# Questions and answers on a minibinder for a MaoC-like dehydratase

## The target and its site

Q: What is the target?

A: It is a MaoC-like dehydratase from the bacterium Chelativorans, possibly a single domain of the full protein. Enzymes of this family typically add or remove water on acyl thioester substrates.

Target sequence: MNLPEFRYYFEDFTVGTTYWTASRTITEADLVAFVNCSGLNGELFTNVEYAKSASVFGARLSPGLLPFVLCEGLNSQGPMRGSGMALLGIEIEFSEPVLVGDTVHAEVEVIEARRSKSRPGAGLVRFRHRIMRQDGQAAITYTALRMIKARPAEGDSE

Q: Where does the binder sit?

A: It sits along a target strand running from G16 to W20, with strand residues H105, E107 and E109 close by. Loops frame the site: F6, R7 and Y8 on one side, T14 and V15 next to the strand, T21 to S23 after it, and G78 and P79 beyond. D12 and Q77 come from helices. The surface is mixed: aromatic rings, exposed strand backbone and a patch of negative charge.

Q: What is the starting binder?

A: It is a 94-residue minibinder. Its helix 1 lays K26, A29, E30, Y33 and R37 across the site, and its strand 2 (L44 to V47) runs alongside the target strand, with V47 pairing backbone to backbone with the target's T18.

Starting design: MKIKIGPNQEEFKPVPVSREVMKRIKRAAERAYREIREEFPGVLIIVFGNVGPIELVFPDGAVPGFVSVEEPISEEEIYEALKRAVEEAKRRRQ

Predicted complex (target, then binder):
């Protein structure tokens, strides 16, 4: 499955624009890889017997950053594929846990958009992301300020 | 009530809609997304801000579907239009 590259440019991300990413299940392999790569290896994430008594949910948790990173990956396959230039800032809130076995997707909404004053070929877009579990709960909400490539001037006419 | 469906982007000019209609569009799109993705994993449904056009982008490179709506319109009517747009896109596929 492939989406076209550079199909959507800064000018297309108008305030209120909303899209939904693909879904994916968080697997044991994802957790192990993330823990190994990141070093976030606390016992809540690595020790099933410890987590049975220490976790509010009686199960091993995934670090909150794991579903966030995975949903950034899902978003990279969305409308800004090929036009995304930089992630400039994030504000993130963790409201509900996401466990191994949960299936997530993101609802993404443009909440601010302006042309870059310092880079004429780019705009700045602030997105609100809601990471949704299969049960309909928004487990993680974050905003991301991103630099997005503006539509090429070629073929521009007056 | 006006609903327009077709594959040609140039036939779909931005048409301002109220915040209430925009909410209906978003709810209908989310509902349609859940059903459409079963057949077309990776379908992208884009609701453009403050305007009526909704774009359906299919993962196999099929011609996009466009749906635009004008007031007055209900959430159910928008949802049915999105489902019809999927059926039209299926007929146009190669």
């Amino acid at each position: 499955m492939n989406l076209p590259e550079f199909r959507y440019y800064f000018e297309d991300f108008t305030v209120g624009t909303t899209y939904w990413t693909a879904s994916r299940t968080i697997t044991e392999a994802d957790l192990v890889a993330f823990v190994n790569c990141s070093g976030l290896n606390g016992e809540l994430f690595t020790n099933v017997e410890y987590a049975k008594s220490a976790s509010v949910f009686g199960a091993r948790l995934s670090p909150g950053l794991l579903p966030f990173v995975l949903c950034e990956g899902l978003n990279s396959q969305g409308p800004m594929r090929g036009s995304g230039m930089a992630l400039l800032g994030i504000e993130i809130e963790f409201s509900e846990p996401v466990l191994v076995g949960d299936t997530v997707h993101a609802e993404v909404e443009v909440i601010e958009a302006r042309r870059s004053k310092s880079r004429p070929g780019a705009g700045l877009v602030r997105f609100r992301h809601r990471i949704m579990r299969q049960d309909g709960q928004a487990a993680i909400t974050y905003t991301a300020l991103r630099m997005i490539k503006a539509r090429p001037a070629e073929g521009d006419s007056e | 009530m006006k609903i327009k469906i077709g594959p040609n982007q140039e036939e779909f000019k931005p048409v301002p809609v109220s915040r209430e209609v925009m909410k209906r569009i978003k709810r209908a799109a989310e509902r349609a997304y859940r059903e459409i993705r079963e057949e077309f994993p990776g379908v992208l449904i884009i609701v453009f801000g403050n305007v009526g056009p909704i774009e359906l982008v299919f993962p196999d490179g099929a011609v996009p579907g466009f749906v635009s709506v004008e007031e007055p319109i209900s959430e159910e009517e928008i949802y049915e239009a999105l489902k019809r747009a999927v059926e039209e896109a299926k007929r146009r596929r190669q």

Q: How should the answers be read?

A: Structures and outcomes alike are computed, not measured, so experiments may show different binding effects. Each trial changes the template, meaning the best design so far, and an edit is carried forward only if the prediction improves.

## The central strand and helix 1

Q: Trial 1. Should I expect L44I/A62G to boost binding? The binder's L44, on strand 2, rests against the target's Y19. A62, in a loop, has no steady target contact.

A: Yes, a large boost is predicted, and both edits join the template. I44 now rests against the target's T21, while G62 still touches nothing steadily. Leucine and isoleucine are equal in size but differ in shape, so a better fit at 44 may be the reason, though A62G is not ruled out.

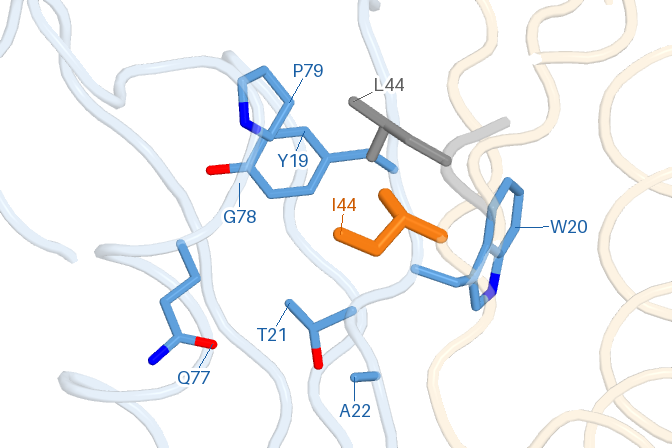
Close-up of L44I, with the old side chain gray, the new one orange and the target's residues, including Y19, W20 and T21, blue. Here and below, any dashes link polar atoms that lie close in one sampled model; only those that persist from model to model count as bonds in the text.

Q: Trial 2. When comparing with the template, could you kindly tell me if the A29M version has improved binding? A29, on helix 1, sits against the target's W20.

A: No, binding is predicted to decline, and by a wide margin. The template stays. The model finds no dependable placement for the variant, so M29's contacts can't be read. Methionine is much larger than alanine, and there is probably little room for it between the helix and W20.

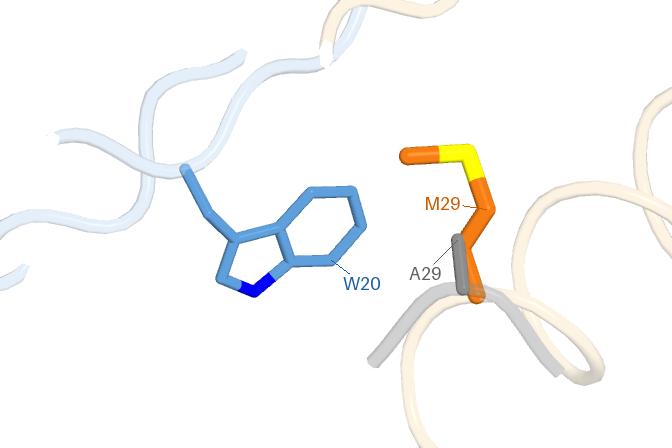
Close-up of A29M beside the target's W20.

Q: Trial 3. Is the interaction with the target likely to be reinforced by I45L? I45, on strand 2, pairs backbone to backbone with the target's W20 and also packs against it.

A: No, it is likely left as is, so the template is kept. L45 keeps both the pairing and the packing in the model. The two side chains are equally large and equally greasy, which probably explains the tie.

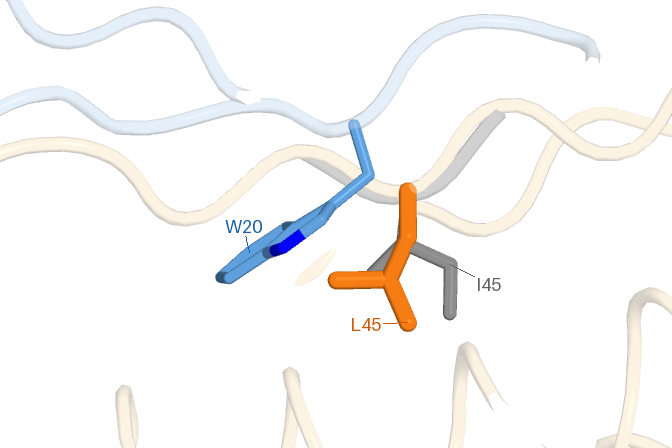
Close-up of I45L beside the target's W20.

Q: Trial 4. Determine whether the K26R/V57I variant retains, exceeds, or falls short of the template's binding. K26, on helix 1, hydrogen-bonds to the target's T18 and to the backbone of G16, and forms a salt bridge with E109. V57, on strand 3, grazes F6.

A: It is predicted to fall short, and the template is unchanged. R26 only skims G16, T18 and W20, and I57 has no steady contact. Arginine keeps the positive charge but is bulkier, so it may not fit where lysine does. The pair doesn't show which edit is to blame.

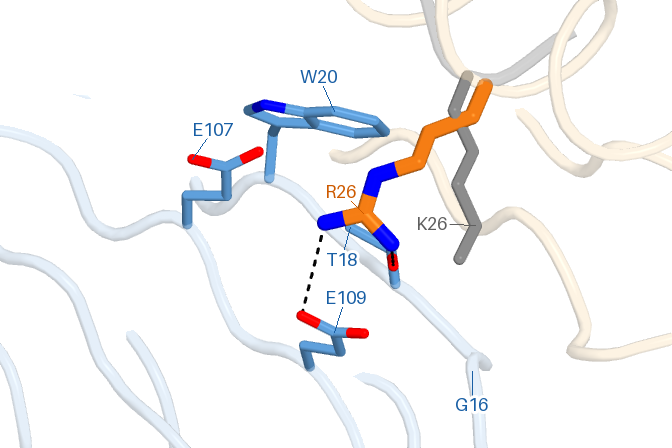
Close-up of K26R, with the target's G16, T18, W20, E107 and E109.

## The end of helix 1 and the loops

Q: Trial 5. Assess whether R37Q/G65M damages binding to the target. R37, near the end of helix 1, hydrogen-bonds to the target's H105 in the current template. G65, on strand 4, has no steady contact.

A: It doesn't; binding is predicted to improve, and both edits are carried forward. Yet Q37 makes only light contact with S23 and H105, and M65 makes none that lasts. The binder's I46 gains packing on F6, but the contacts don't really explain the gain, and neither edit can claim it.

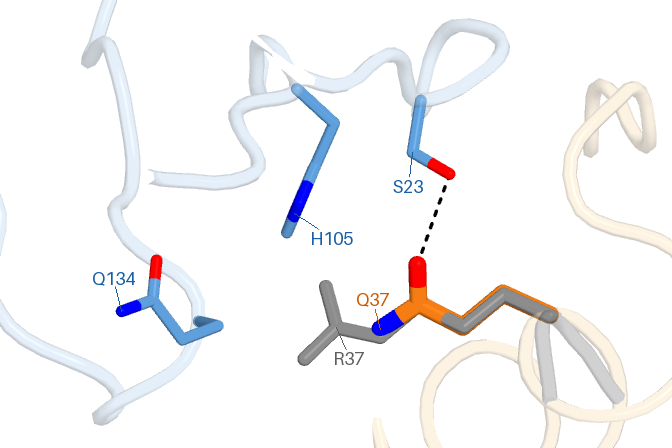
Close-up of R37Q, with the target's S23, H105 and Q134.

Q: Trial 6. Should I expect V43N/G49L to boost binding? V43, in the loop before strand 2, brushes the target's W20, T21 and A22. G49, in the loop after it, uses its own backbone to hydrogen-bond to T14 and T17.

A: No, expect a steep decline, according to the model. The template stands. Neither new residue has a trustworthy position, so the new contacts are unknown. Leucine is far larger than glycine and could crowd the close approach at 49, but V43N may contribute too.

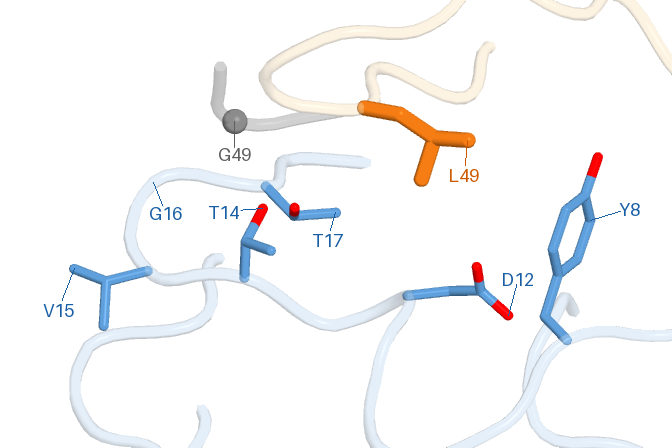
Close-up of G49L, the variant laid onto the earlier design's pose, near the target's T14, V15, G16 and T17.

Q: Trial 7. When comparing with the template, could you kindly tell me if the Q37L/G42M version has improved binding? Q37 lightly touches the target's S23 and H105. G42, in the loop after helix 1, lightly touches A22.

A: No, binding is predicted to decline sharply, and the template is kept. L37 touches the same two residues as before, and M42 now packs against A22. Contacts with Y8 from the binder's Q9 and E55 disappear, as does I46's packing on F6. Putting two greasy side chains where there was a polar one and a bare glycine may be the problem; the edits can't be separated.

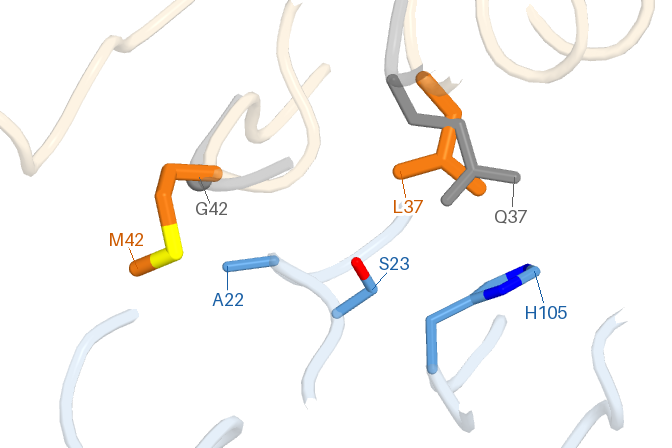
Close-up of Q37L and G42M, with the target's A22, S23 and H105.

Q: Trial 8. Is the interaction with the target likely to be reinforced by P41A/E55K? P41, in the loop after helix 1, hydrogen-bonds to the target's S23 through its own backbone. E55, on strand 3, hydrogen-bonds to Y8 and packs on it.

A: No, it is likely left as is, and the template doesn't change. A41 loses its hold on S23, while K55 still hydrogen-bonds to Y8. Elsewhere, E30 gains hydrogen bonds to W20 and H105, but K26 loses the one to G16's backbone. Gains and losses may roughly cancel.

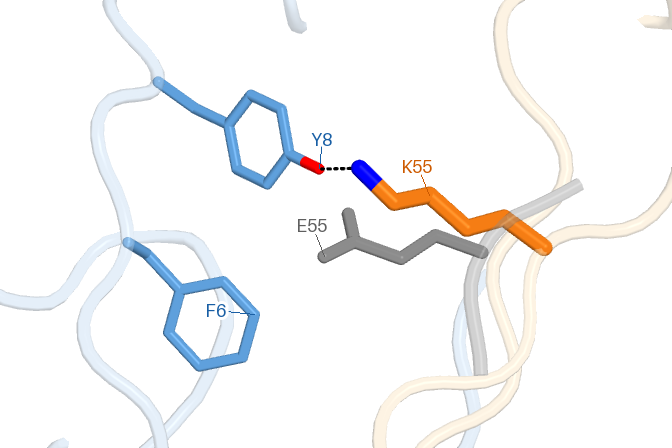
Close-up of E55K, with the target's F6 and Y8.

## Y33, G49 and strand 3

Q: Trial 9. Determine whether the Y33K/N50R variant retains, exceeds, or falls short of the template's binding. Y33, in the middle of helix 1, packs on the target's W20 and H105 and hydrogen-bonds to the backbone of T21. N50, in a loop, just reaches T14.

A: It is predicted to fall far short, so the template remains. The model can't place the variant reliably, and no new contacts can be named. Lysine brings a charge and no aromatic ring to a spot beside W20, which is a likely reason, although N50R is also present.

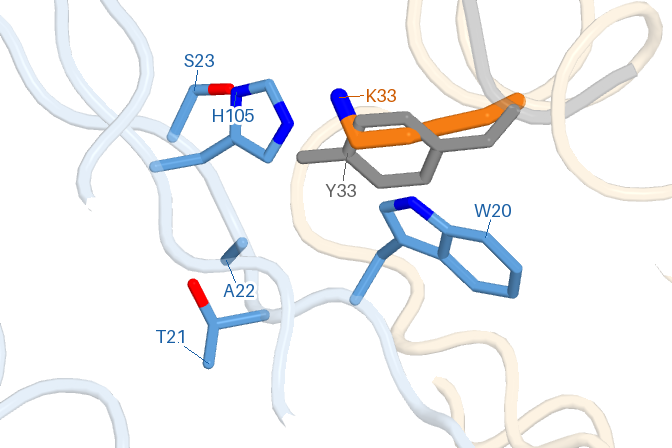
Close-up of Y33K, with the target's W20, T21 and H105.

Q: Trial 10. Assess whether G49S/V57L damages binding to the target. G49 hydrogen-bonds through its backbone to the target's T14 and T17. V57 packs on P4 and F6.

A: It does; binding is predicted to suffer, and the template is kept. On paper S49 gains contacts: hydrogen bonds to T14 and to V15's backbone, and packing on G16, with the backbone bond to T17 retained. L57 shifts to Y8, and Q9 loses its hydrogen bond there. The contact list doesn't explain the decline. Even a small side chain at 49 may be unwelcome, but V57L could equally be responsible.

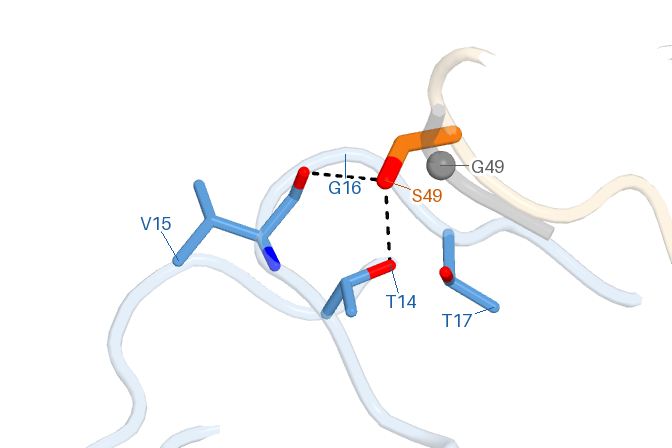
Close-up of G49S, with the target's T14, V15, G16 and T17.

Q: Trial 11. Should I expect G42S/V57I to boost binding? G42 lightly touches the target's A22, and V57 packs on P4 and F6.

A: No, expect no change, by the model's estimate. The template carries on. S42 touches A22 as lightly as glycine did, and I57 loses its steady contacts. V57's packing therefore seems to matter little, which makes K26R the likelier culprit in trial 4.

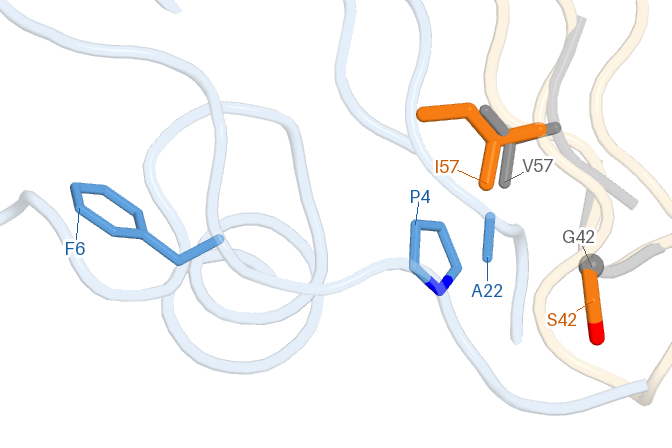
Close-up of V57I and G42S, with the target's P4, F6 and A22.

Q: Trial 12. When comparing with the template, could you kindly tell me if the Y33L/V43A version has improved binding? Y33 packs on the target's W20 and H105 and hydrogen-bonds to T21's backbone. V43 brushes W20, T21 and A22.

A: No, binding is predicted to decline greatly, and the template holds. L33 still packs on W20 but loses H105 and the hydrogen bond, while A43 brushes the same residues as valine did. Leucine has neither an aromatic ring nor a hydroxyl, so it probably can't do tyrosine's whole job. V43A may add to the loss.

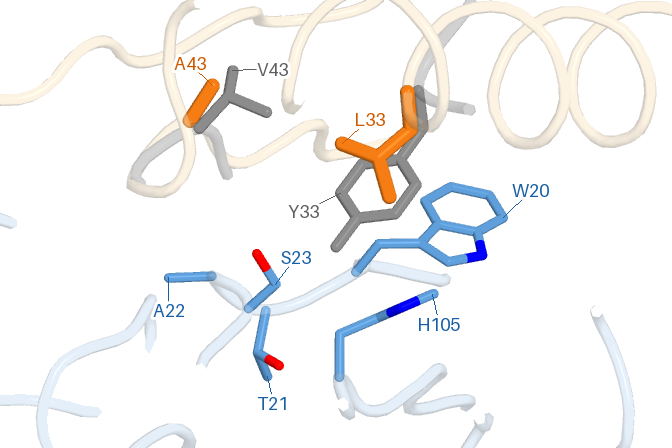
Close-up of Y33L and V43A, with the target's W20, T21 and H105.

## Strand 2 and its neighbours

Q: Trial 13. Is the interaction with the target likely to be reinforced by I44L/V47Q? I44 packs on the target's F6 and T21. V47 pairs backbone to backbone with T18.

A: No, it is likely undermined, and severely. The template stays put. The variant's position is too uncertain to read contacts from. I44L undoes one edit from trial 1, so the result agrees with isoleucine being preferred there, but glutamine's polar side chain at 47 is an equally plausible cause.

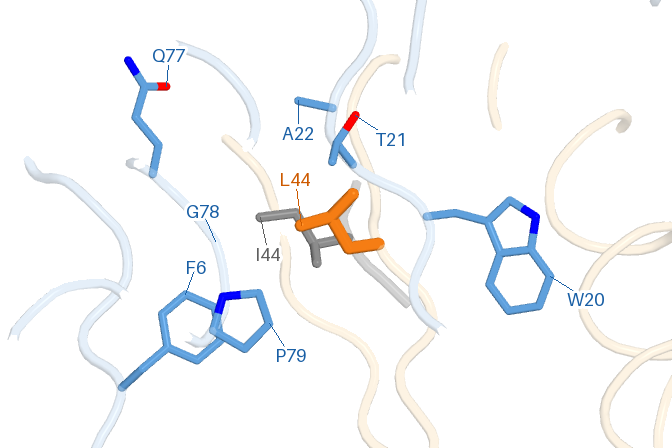
Close-up of I44L, the variant laid onto the earlier design's pose, with the target's F6, W20 and T21.

Q: Trial 14. Determine whether the P41A/F48Y variant retains, exceeds, or falls short of the template's binding. P41 holds the target's S23 through backbone hydrogen bonds. F48, in the loop after strand 2, packs on Y8 and D12.

A: It is predicted to fall far short, and the template is retained. A41 has no steady contact, and Y48 keeps Y8 but not D12. Since P41A did no visible harm alongside E55K, suspicion falls on F48Y, whose added hydroxyl may sit poorly in a greasy contact.

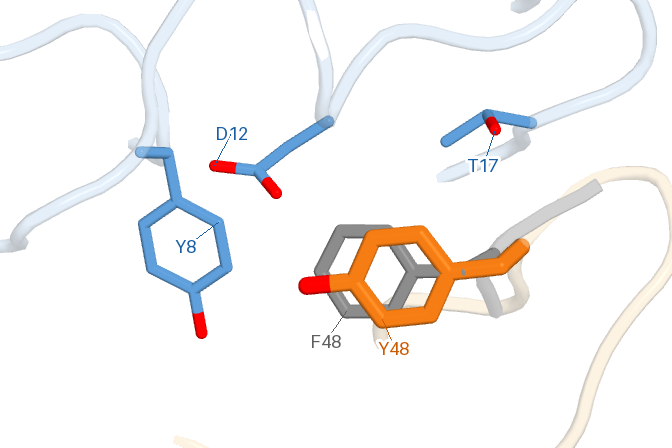
Close-up of F48Y, with the target's Y8, D12 and T17.

Q: Trial 15. Assess whether I45Y damages binding to the target. I45 pairs with the backbone of the target's W20 and packs on its side chain.

A: It does; binding is predicted to suffer badly, and the template is unchanged. No reliable pose emerges for Y45. Leucine, the same size as isoleucine, was tolerated here, so tyrosine's extra bulk is the likely trouble.

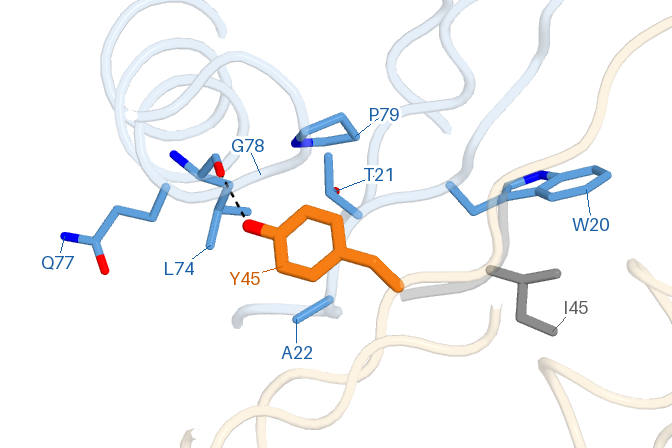
Close-up of I45Y, with the target's W20, T21, Q77 and P79.

Q: Trial 16. Should I expect Y33D/F66L to boost binding? Y33 has the same contacts as before, with the target's W20, H105 and T21. F66, on strand 4, barely reaches Y8.

A: No, expect a marked decline, the model suggests. The template is kept. The variant's contacts can't be read with any confidence. Aspartate is small, charged and not aromatic, so it probably can't replace tyrosine against W20; the part played by F66L is unknown.

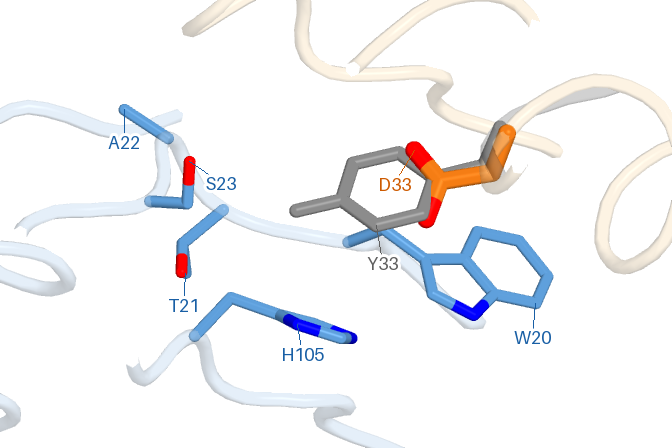
Close-up of Y33D, the variant laid onto the earlier design's pose, with the target's W20, T21 and H105.

Q: Trial 17. When comparing with the template, could you kindly tell me if the Q37S version has improved binding? Q37 lightly touches the target's S23 and H105.

A: Yes, binding is predicted to improve, and S37 enters the template. It has no steady contact with the target, so contacts don't explain the gain. Perhaps a short polar side chain simply suits this edge better than a longer one.

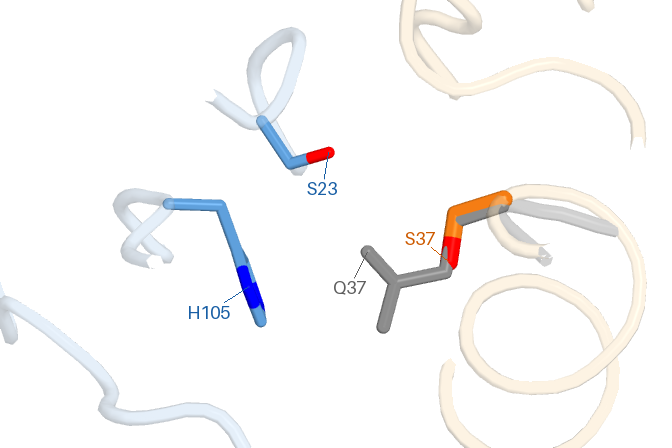
Close-up of Q37S, with the target's S23 and H105.

Q: Which design is the best overall?

A: It is the one from trial 17, carrying R37S, L44I, A62G and G65M relative to the start. It is predicted to bind far better than the starting design.

Final design: MKIKIGPNQEEFKPVPVSREVMKRIKRAAERAYREISEEFPGVIIIVFGNVGPIELVFPDGGVPMFVSVEEPISEEEIYEALKRAVEEAKRRRQ

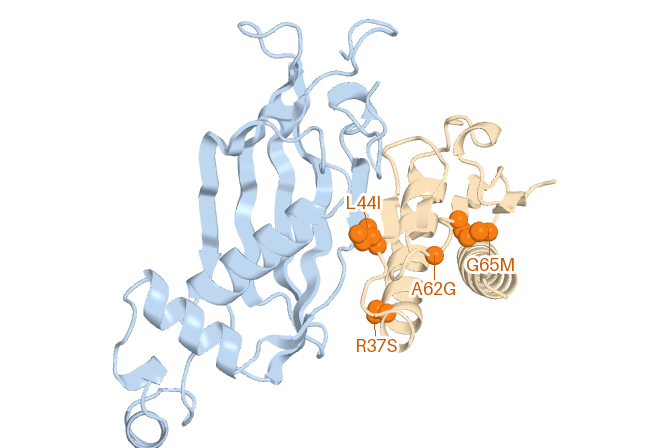
The whole final complex, target pale blue and binder pale orange, with the side chains that differ from the start as orange spheres.

## What this target wants from a binder

Q: Which positions carry the interface, and what does each need?

A: The predictions favor a helix and a strand meeting around the target's W20. Position 29 needs something as small as alanine, and 45 a mid-sized greasy side chain, either isoleucine or leucine; both lessons rest on single edits. Position 33 appears to need tyrosine: lysine, leucine and aspartate all came with large declines, though always beside a second edit. Lysine looks best at 26, where it meets T18, G16 and E109. Isoleucine seems preferred at 44, phenylalanine at 48 and glycine at 49, but every test of these was paired.

Q: What should be avoided?

A: The predictions speak against bulk at 29 and 45, and probably against any side chain at 49. At 37, serine beats glutamine in a clean comparison, while leucine fared badly in a pair, so short and polar is the safer choice. Positions 41, 42, 55 and 57 look more forgiving, since P41A/E55K and G42S/V57I changed little. Finally, more contacts need not mean stronger predicted binding: G49S/V57L gained several and still declined, while Q37S lost its few and improved.